Target, a bacterial DUF1844 domain-containing protein: MEENLFIFVVSFFTEWGWQVLGKVPNPLTGKTEKNLVLARRVIDILGMLQQKTQNNLTKDEERVISAAIAELQLNYVDEAKKERISKEGGISDNEQKESSEKTE

Starting nanobody (VHH), numbered sequentially along the chain: EVQLVESGGGVVQPGGSLRLSCAASGFTFSYFSMYWYRQAAGIERELIASILLFNITGYVDSVKGRFTISRDNSENTMYLQMNSLRAEDTGLYYCARLSSYGRSSSSDNIDDYYYWGQGTLVTVSS

Predicted structure:
């Protein structure tokens, strides 16, 4: 076997996912940028690939795509939460922080 | 368990050459892209070269034309051929593979997104 196109596609989207989550640099340029709209799209694409390949993957292939989706999704949720709070302005973030600290 | 072991570092004069190796184990090597990072004293690790599946390669500008990344999937080994070495190439060189496993929380630290080797020291001095 000279190639594994499934692993290549998963690896490409996984790294792109990390890039647009701002966690790793672009492997061709070395620069880091964040784009959560694209991050959501990358995760959705991997999920679609997993669904359409169900029962058609080796054990290693299934482990790779399942782990990629789980880790990207975890990081997406955390980053999306941070950005939503910042986008609503400092009032929501400040009010939430003050309430939590004062009740403790 | 994923293990990456770098070797081939040493002391060379400016203009010299070194060849680094990264021996991989604990995973199906041919299924993953591999990366070389370097770290100079007091600076964060920087990506310098990448090799994706089907030998698609990338380099940052500072090493382009002087360094060549390659891999041998039958030997589970990645290489970095470094030519025309300069003093600014001095540092620890790490091989890396993306971590796609087992994290329970997000991080802003690049170190958390890869499996890393121990590093091999390259010193370029006259």
């Amino acid at each position: 076997m000279e190639e594994n196109l499934f692993i290549f596609v998963v690896s490409f989207f996984t790294e792109w996912g990390w890039q647009v989550l701002g966690k790793v640099p672009n492997p061709l340029t070395g620069k880091t940028e964040k784009n959560l709209v694209l991050a959501r799209r990358v995760i959705d694409i991997l999920g679609m690939l997993q669904q359409k390949t169900q029962n058609n993957l080796t054990k290693d292939e299934e482990r790779v795509i399942s782990a990629a989706i789980a880790e990207l999704q975890l990081n997406y949720v955390d980053e999306a939460k941070k950005e939503r709070i910042s986008k609503e302005g400092g009032i929501s973030d400040n009010e939430q922080k003050e309430s939590s600290e004062k009740t403790e | 368990e994923v293990q990456l072991v770098e070797s081939g570092g040493g002391v060379v004069q400016p203009g010299g050459s070194l060849r680094l190796s990264c021996a991989a184990s604990g995973f199906t090597f041919s299924y993953f892209s591999m990366y070389w990072y370097r770290q100079a004293a007091g600076i964060e690790r920087e990506l310098i070269a990448s090799i994706l599946l089907f030998n698609i390669t990338g380099y940052v500008d500072s090493v382009k034309g002087r360094f060549t990344i390659s891999r041998d999937n039958s030997e589970n080994t990645m290489y970095l051929q470094m030519n025309s070495l300069r003093a600014e190439d001095t540092g620890l060189y790490y091989c890396a593979r993306l971590s796609s496993y087992g994290r329970s929380s997000s991080s802003d630290n690049i170190d958390d997104y890869y499996y890393w080797g121990q590093g091999t020291l390259v010193t370029v001095s006259s």

All structures and effects described here are computed predictions, and none has been checked by experiment.

## Step 1

Problem: What follows from changing Y to L at position 113, in the binder's CDR3?

Solution: Predicted affinity stays about level, and the starting design remains the running best. Leucine still meets target W18 and K23 but loses V24 and the hydrogen bond to N75. Binder I110 also leaves target P25, so these contacts appear dispensable here.

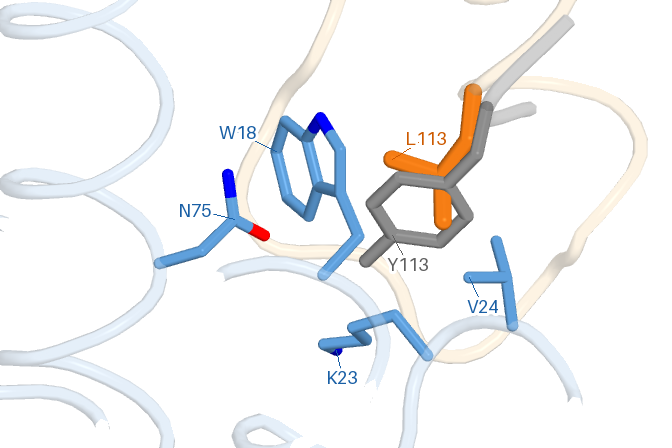
Y to L at position 113, with the old side chain gray, the new one orange, and target W18, K23, V24 and N75 blue. Throughout, dashed lines are the polar contacts of just the one model drawn; the discussion ignores those that don't recur across predictions.

## Step 2

Problem: How does I to Y at position 56, in CDR2, fare?

Solution: Affinity is expected to hold steady, and the mutation is dropped. Neither side chain makes lasting contact with the target, which probably explains the indifference.

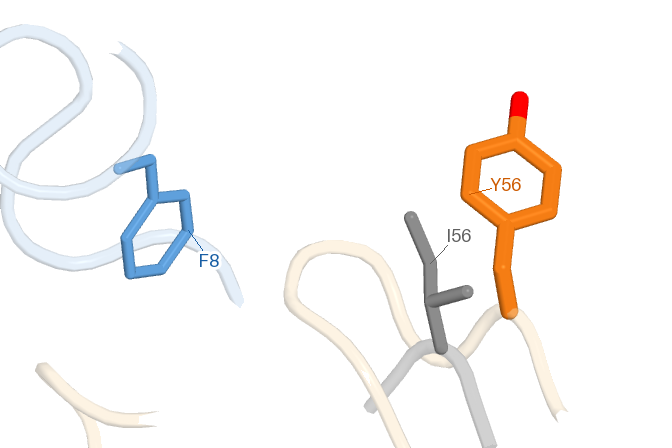
I to Y at position 56, shown with target F8.

## Step 3

Problem: CDR3 takes R to S at position 103 and Y to E at position 113. What happens?

Solution: Predicted affinity falls sharply, and both are discarded. Previously, binder R103 grazed target E71, L74 and N75, while binder Y113 lay against target W18, K23 and V24. The variant cannot be placed reliably, so its contacts are unknown. A more negative loop may suit this acidic target poorly.

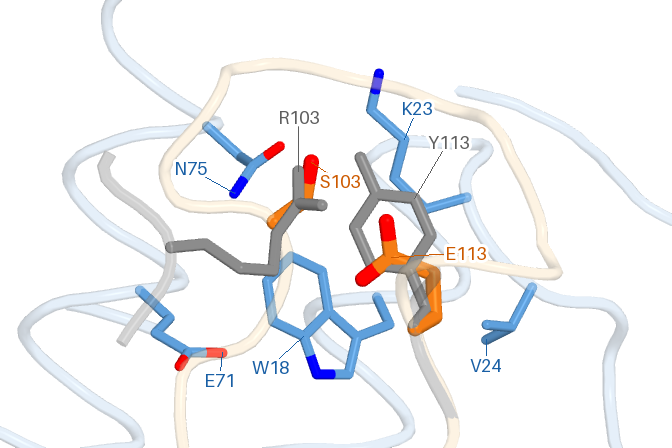
R to S at position 103 and Y to E at position 113, overlaid on the earlier pose with target W18, K23, V24, E71 and N75.

## Step 4

Problem: What comes of L to Q at position 53 in CDR2, with Y to F at position 101 in CDR3?

Solution: The pair is expected to enhance affinity and enters the running best. Glutamine keeps leucine's contact with target F8, reaches F12 and hydrogen-bonds to the F8 backbone. Binder position 101 trades a backbone hydrogen bond to target E71 for packing against A67 and A68. An amide can bond where leucine cannot, and small alanines leave room for a ring, so either mutation could be responsible.

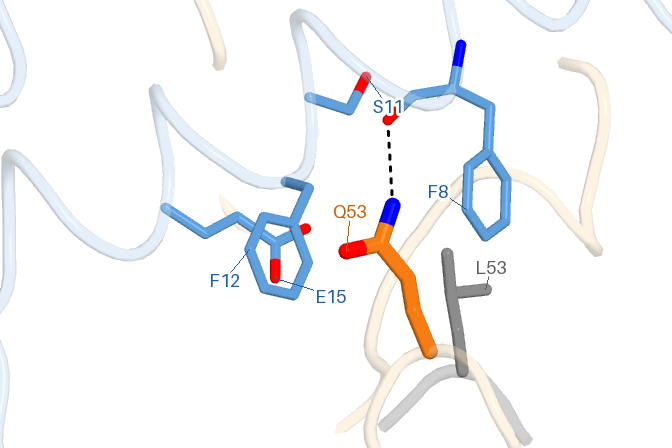
L to Q at position 53 near target F8, S11, F12 and E15, with the old binder overlaid on the new pose.

## Step 5

Problem: In CDR1, what is the effect of Y to L at position 31?

Solution: Predicted affinity rises, and the mutation is kept. Tyrosine touched target E3, N4, I7 and F8 and bonded to the N4 backbone, whereas leucine simply rests on N4, I7 and F8. Binder Y35, Q53 and G102 gain hydrogen bonds to target E15, F12 and E71, respectively, although binder L98 loses target V24 and binder S106 its bond to target D78. The smaller side chain may let the whole nanobody settle more snugly.

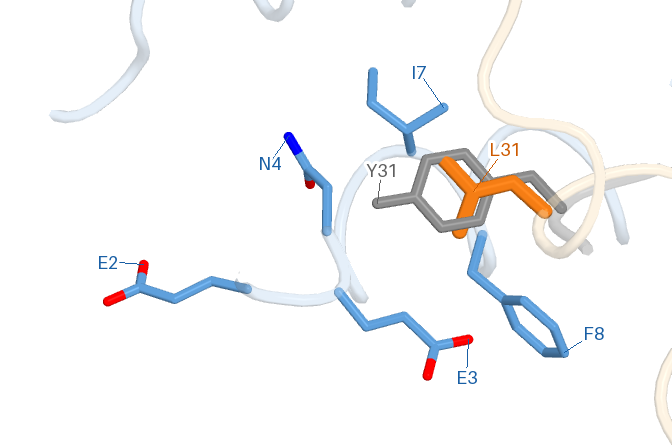
Y to L at position 31 beside target E3, N4, I7 and F8.

## Step 6

Problem: What results from I to T at position 56 in CDR2 and S to I at position 99 in CDR3?

Solution: Together they are expected to enhance affinity, and both are carried forward. Threonine only brushes target L28, as isoleucine did, and binder position 99 goes from no stable contact to grazing target W18. These touches explain little. The benefit may be indirect, since binder F54 now meets target F12 and binder S106 regains its bond to target D78.

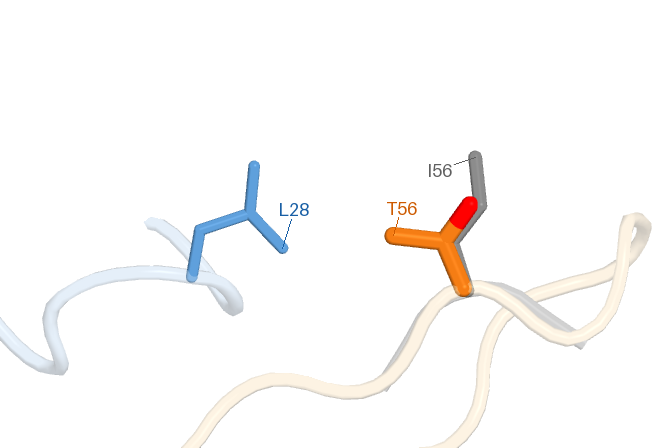
I to T at position 56 near target L28.

## Step 7

Problem: How does the binder respond to S to P at position 50 in CDR2, plus F to S at position 101?

Solution: Predicted affinity hardly moves, so the running best stands. Proline stays against target P27 but lacks the hydroxyl that bonded to its backbone. At binder position 101, packing against target V64 and A67 dwindles to faint contact with A67 and E71. New packing elsewhere, on target L28, W18 and D78, may compensate.

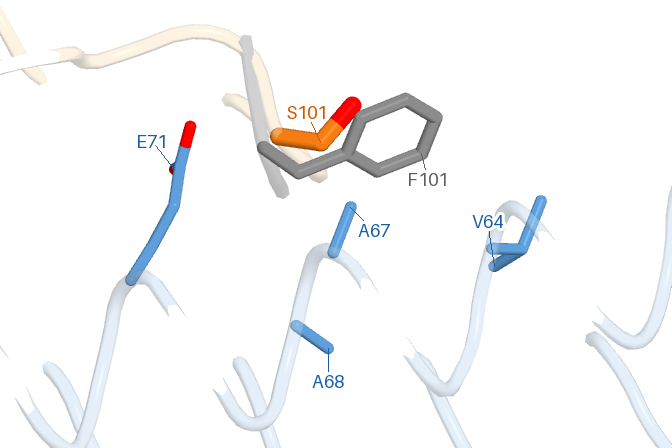
F to S at position 101 with target V64, A67, A68 and E71.

## Step 8

Problem: What about T to I at position 28 in CDR1, with S to I at position 100 in CDR3?

Solution: No real change in affinity is predicted, and neither is kept. Binder position 28 loses a glancing contact with target M1. Binder I100 sits against target S11 and T14, which serine only skimmed, but covering these polar residues with a hydrocarbon may bring little.

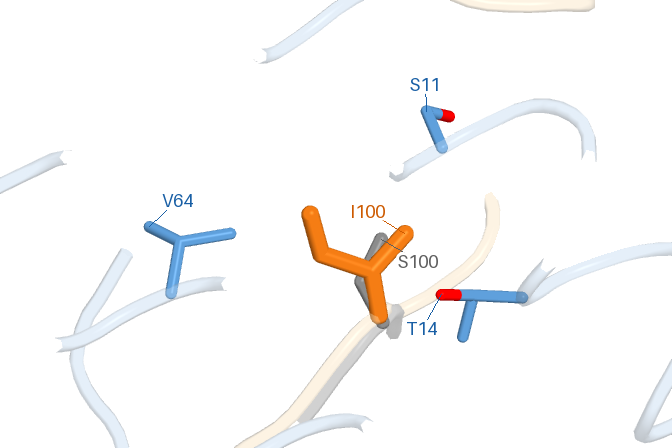
S to I at position 100 facing target S11, T14 and V64.

## Step 9

Problem: What follows from S to R at position 33 in CDR1 and Y to D at position 59 in CDR2?

Solution: The pair is expected to reduce affinity greatly and is rejected. Arginine replaces serine's hydrogen bond to target E15 with a salt bridge, while binder position 59 remains peripheral, near target L28. However, binder Y35 loses its bond to target E15, and binder Q53 loses its bond to target F8 and its packing on F12. Arginine's bulk may disrupt the site despite its attractive charge, though the aspartate could also contribute.

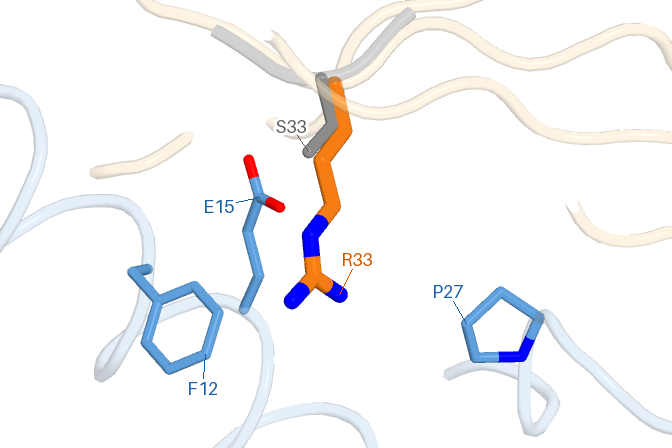
S to R at position 33 among target F12, E15 and P27.

## Step 10

Problem: How do Q to I at position 53 and F to W at position 101 fare together?

Solution: Predicted affinity falls, and the running best is retained. Isoleucine touches target F8, S11 and F12 but cannot make glutamine's hydrogen bonds to the F8 and F12 backbone. Tryptophan keeps target V64 and A67 and adds S11 and A68. The lost bonds may outweigh the extra packing, or the larger ring may fit awkwardly.

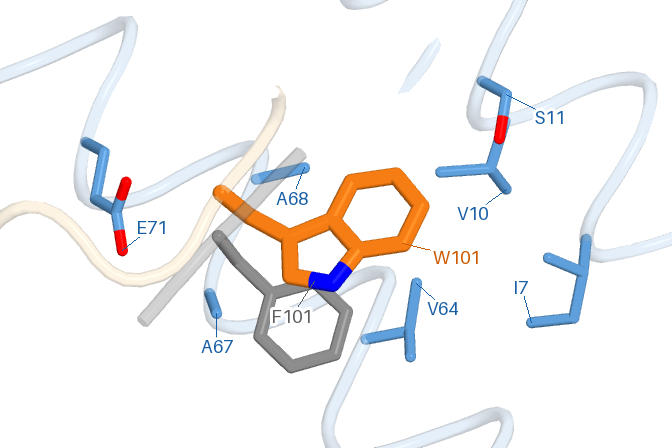
F to W at position 101, with target residues including S11, V64, A67 and A68.

## Step 11

Problem: What is the effect of T to P at position 57 in CDR2, with D to G at position 108 in CDR3?

Solution: They are expected to reduce affinity and are set aside. Proline, like threonine, only grazes target L28. Glycine removes a repulsion from target E79, but also the salt bridges to K23 and K82, and the binder's backbone bonds to target E71 disappear. Lost charge pairing and a looser loop are plausible causes, though proline may also strain CDR2.

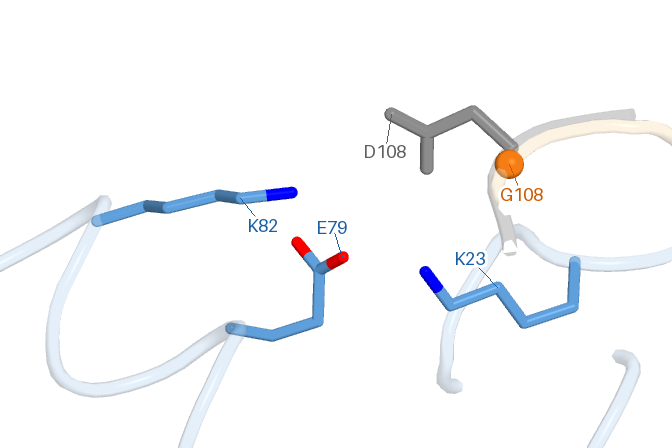
D to G at position 108 near target K23, E79 and K82.

## Step 12

Problem: What happens with F to I at position 32 in CDR1 and F to I at position 54 in CDR2?

Solution: Predicted affinity falls, so both phenylalanines stay. Binder position 32 nearly loses target S11, and binder position 54 keeps target F8 but no longer reaches F12. Flat rings probably cover this helix better than shorter, branched side chains, although the two effects cannot be separated.

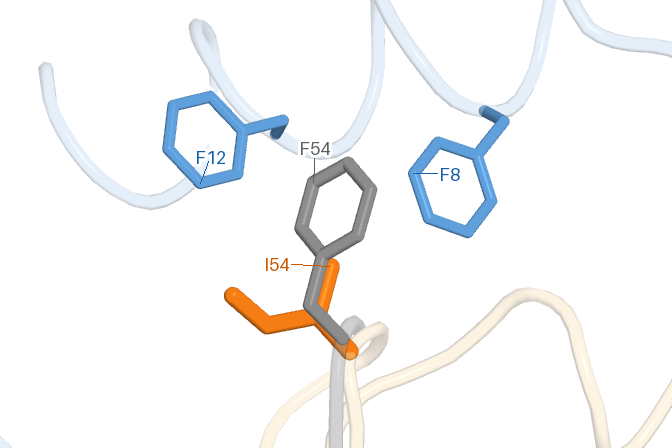
F to I at position 54 beside target F8 and F12.

## Step 13

Problem: What comes of T to S at position 57, alongside S to G at position 106 in CDR3?

Solution: Expected affinity is much the same, and neither is adopted. Binder position 57 still skims target L28. Serine 106 of the binder bonded to target N75 and D78, whereas glycine holds only N75, through its backbone. Bonding to target E71 shifts from binder G102 and R103 to S105, suggesting that the loop can adjust.

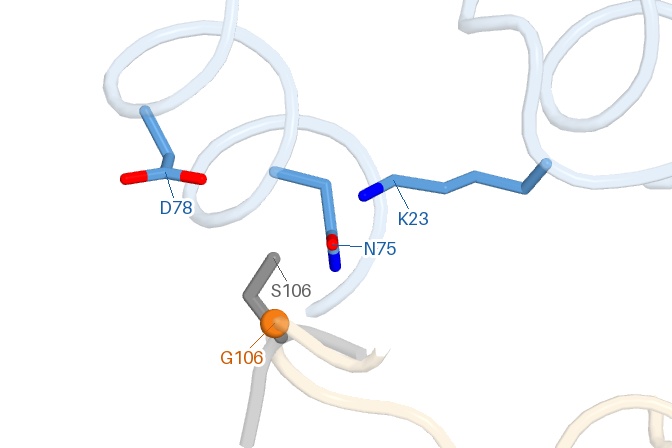
S to G at position 106 with target K23, N75 and D78.

## Step 14

Problem: How does the binder take S to E at position 33, with Y to M at position 114 in CDR3?

Solution: Predicted affinity falls steeply, and the pair is discarded. In the running best, binder S33 bonds to target E15 and binder Y114 rests on target V24. No dependable arrangement emerges for the variant. Repulsion between neighbouring glutamates is a reasonable guess, but losing the tyrosine ring may matter too.

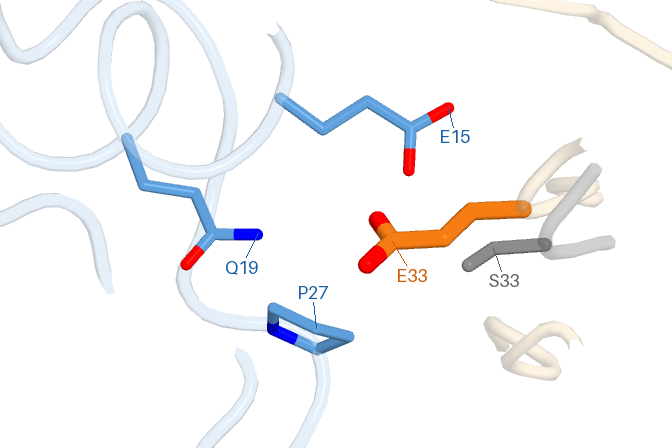
S to E at position 33, shown with target E15, Q19 and P27.

## Step 15

Problem: What results from Q to P at position 53 and F to Y at position 101?

Solution: This combination is expected to reduce affinity and is not kept. Proline retains packing on target F8 but gives up both backbone hydrogen bonds, and neither it nor binder F54 packs against target F12. Tyrosine keeps target V64 and swaps A67 for A68. As in step 10, losing glutamine is a likely cause, though position 101 again changes with it.

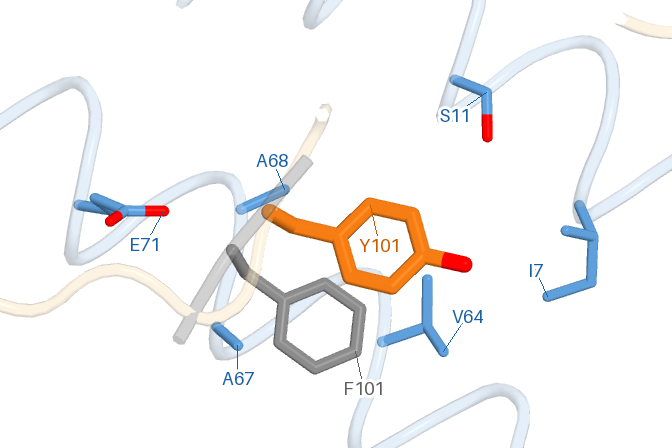
F to Y at position 101, with target residues including V64, A67, A68 and E71.

## Step 16

Problem: CDR3 receives R to Q at position 103 and Y to R at position 114. What follows?

Solution: A large fall in affinity is predicted, leaving the running best in place. Glutamine preserves the backbone bond to target E71, and arginine still meets V24. Nearby, though, binder D108 loses its salt bridge to target K23, and binder I110 and Y113 leave target P25 and V24. A positive charge near target K23 may unsettle this patch, but removing binder R103, as in step 3, could also be costly.

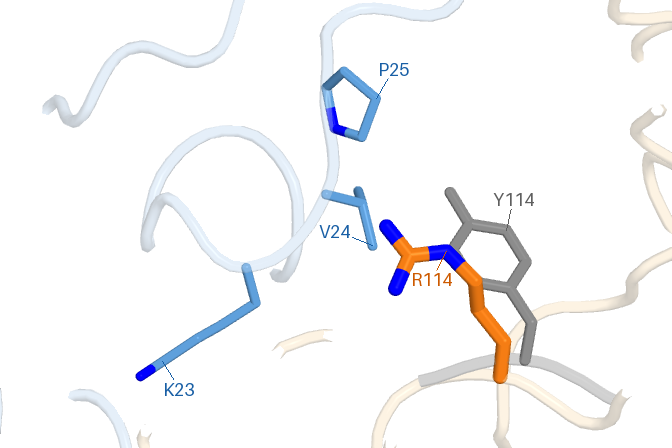
Y to R at position 114 beside target K23, V24 and P25.

## Step 17

Problem: What about T to V at position 57, with L to F at position 98 in CDR3?

Solution: Predicted affinity is essentially unchanged, and both are dropped. Valine remains at the fringe by target L28, while phenylalanine keeps leucine's contacts with target E15 and W18 and adds V24. Lost polar links from CDR3 to target K23, D78 and K82 may cancel that gain.

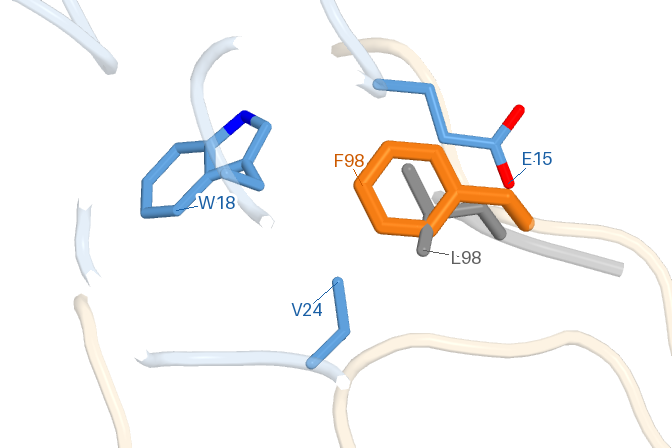
L to F at position 98 among target E15, W18 and V24.

## Step 18

Problem: What does I to S at position 110, in CDR3, do?

Solution: Affinity is expected to remain similar, so isoleucine stays. Packing against target P25 gives way to a hydrogen bond with the K23 backbone, and binder Y113 gains a bond to target N75. Polar contacts seem able to replace the hydrophobic one here.

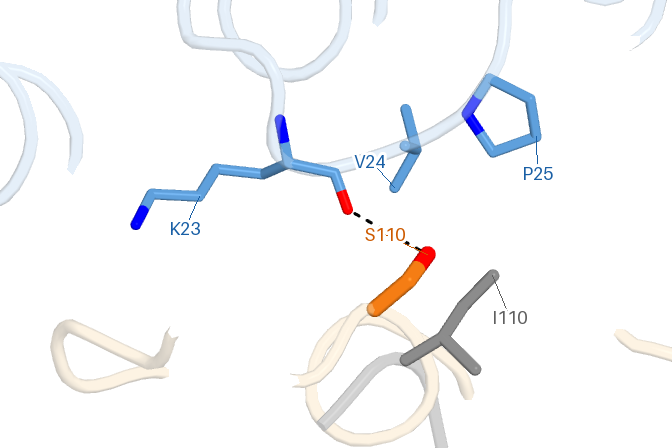
I to S at position 110 near target K23, V24 and P25.

## Step 19

Problem: How do S to M at position 100 and F to N at position 101 fare?

Solution: Predicted affinity holds about even, and neither is carried forward. Methionine turns serine's light touches into packing against target V10, S11, T14 and V64. Asparagine hardly reaches target V64 and A67, and binder G102 loses its bond to target E71. Packing gained at one position may offset that lost next door.

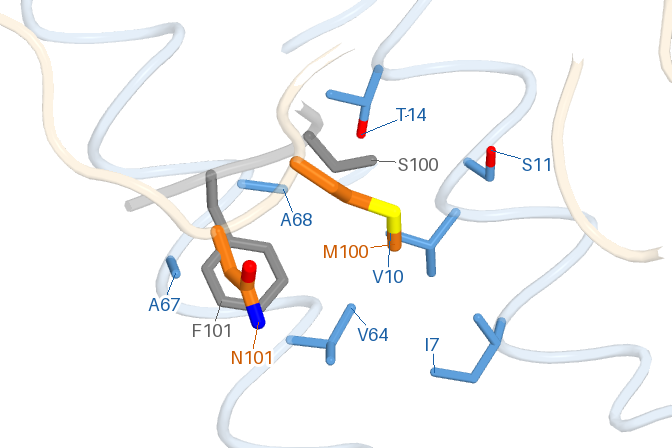
S to M at position 100 and F to N at position 101, with target residues including V10, S11, T14, V64 and A67.

## What the predictions favor

The overall best design comes from step 6: EVQLVESGGGVVQPGGSLRLSCAASGFTFSLFSMYWYRQAAGIERELIASILQFNTTGYVDSVKGRFTISRDNSENTMYLQMNSLRAEDTGLYYCARLISFGRSSSSDNIDDYYYWGQGTLVTVSS

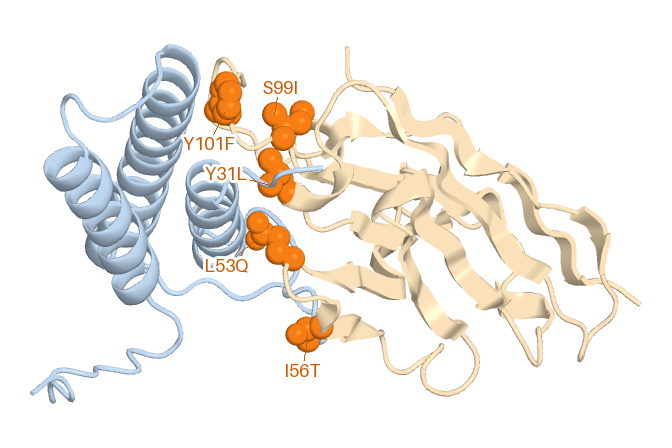
The final complex, with the target pale blue, the binder pale orange and side chains that differ from the start as orange spheres.

This binder carries L31, Q53, T56, I99 and F101, and its predicted affinity is far above the starting design's.

Along the target's first helix, the predictions favor leucine over tyrosine at binder position 31, the only gain isolated by a single mutation. Paired mutations suggest aromatic rings at binder positions 32 and 54, and an amide at 53 that bonds to the backbone of target F8 and F12. Target E15 appears best served by the hydroxyls of binder S33 and Y35.

In CDR3, the predictions favor keeping R103, an acid at 108 for target K23 and K82, and tyrosine at 114 against target V24. Hydrophobic side chains at binder positions 98 and 113 suit target W18, while binder positions 100, 106 and 110 appear more forgiving.

The predictions argue against large charged residues at binder position 33, new charges at 113 or 114, and trading hydrogen bonds for extra packing, though each warning rests on paired mutations.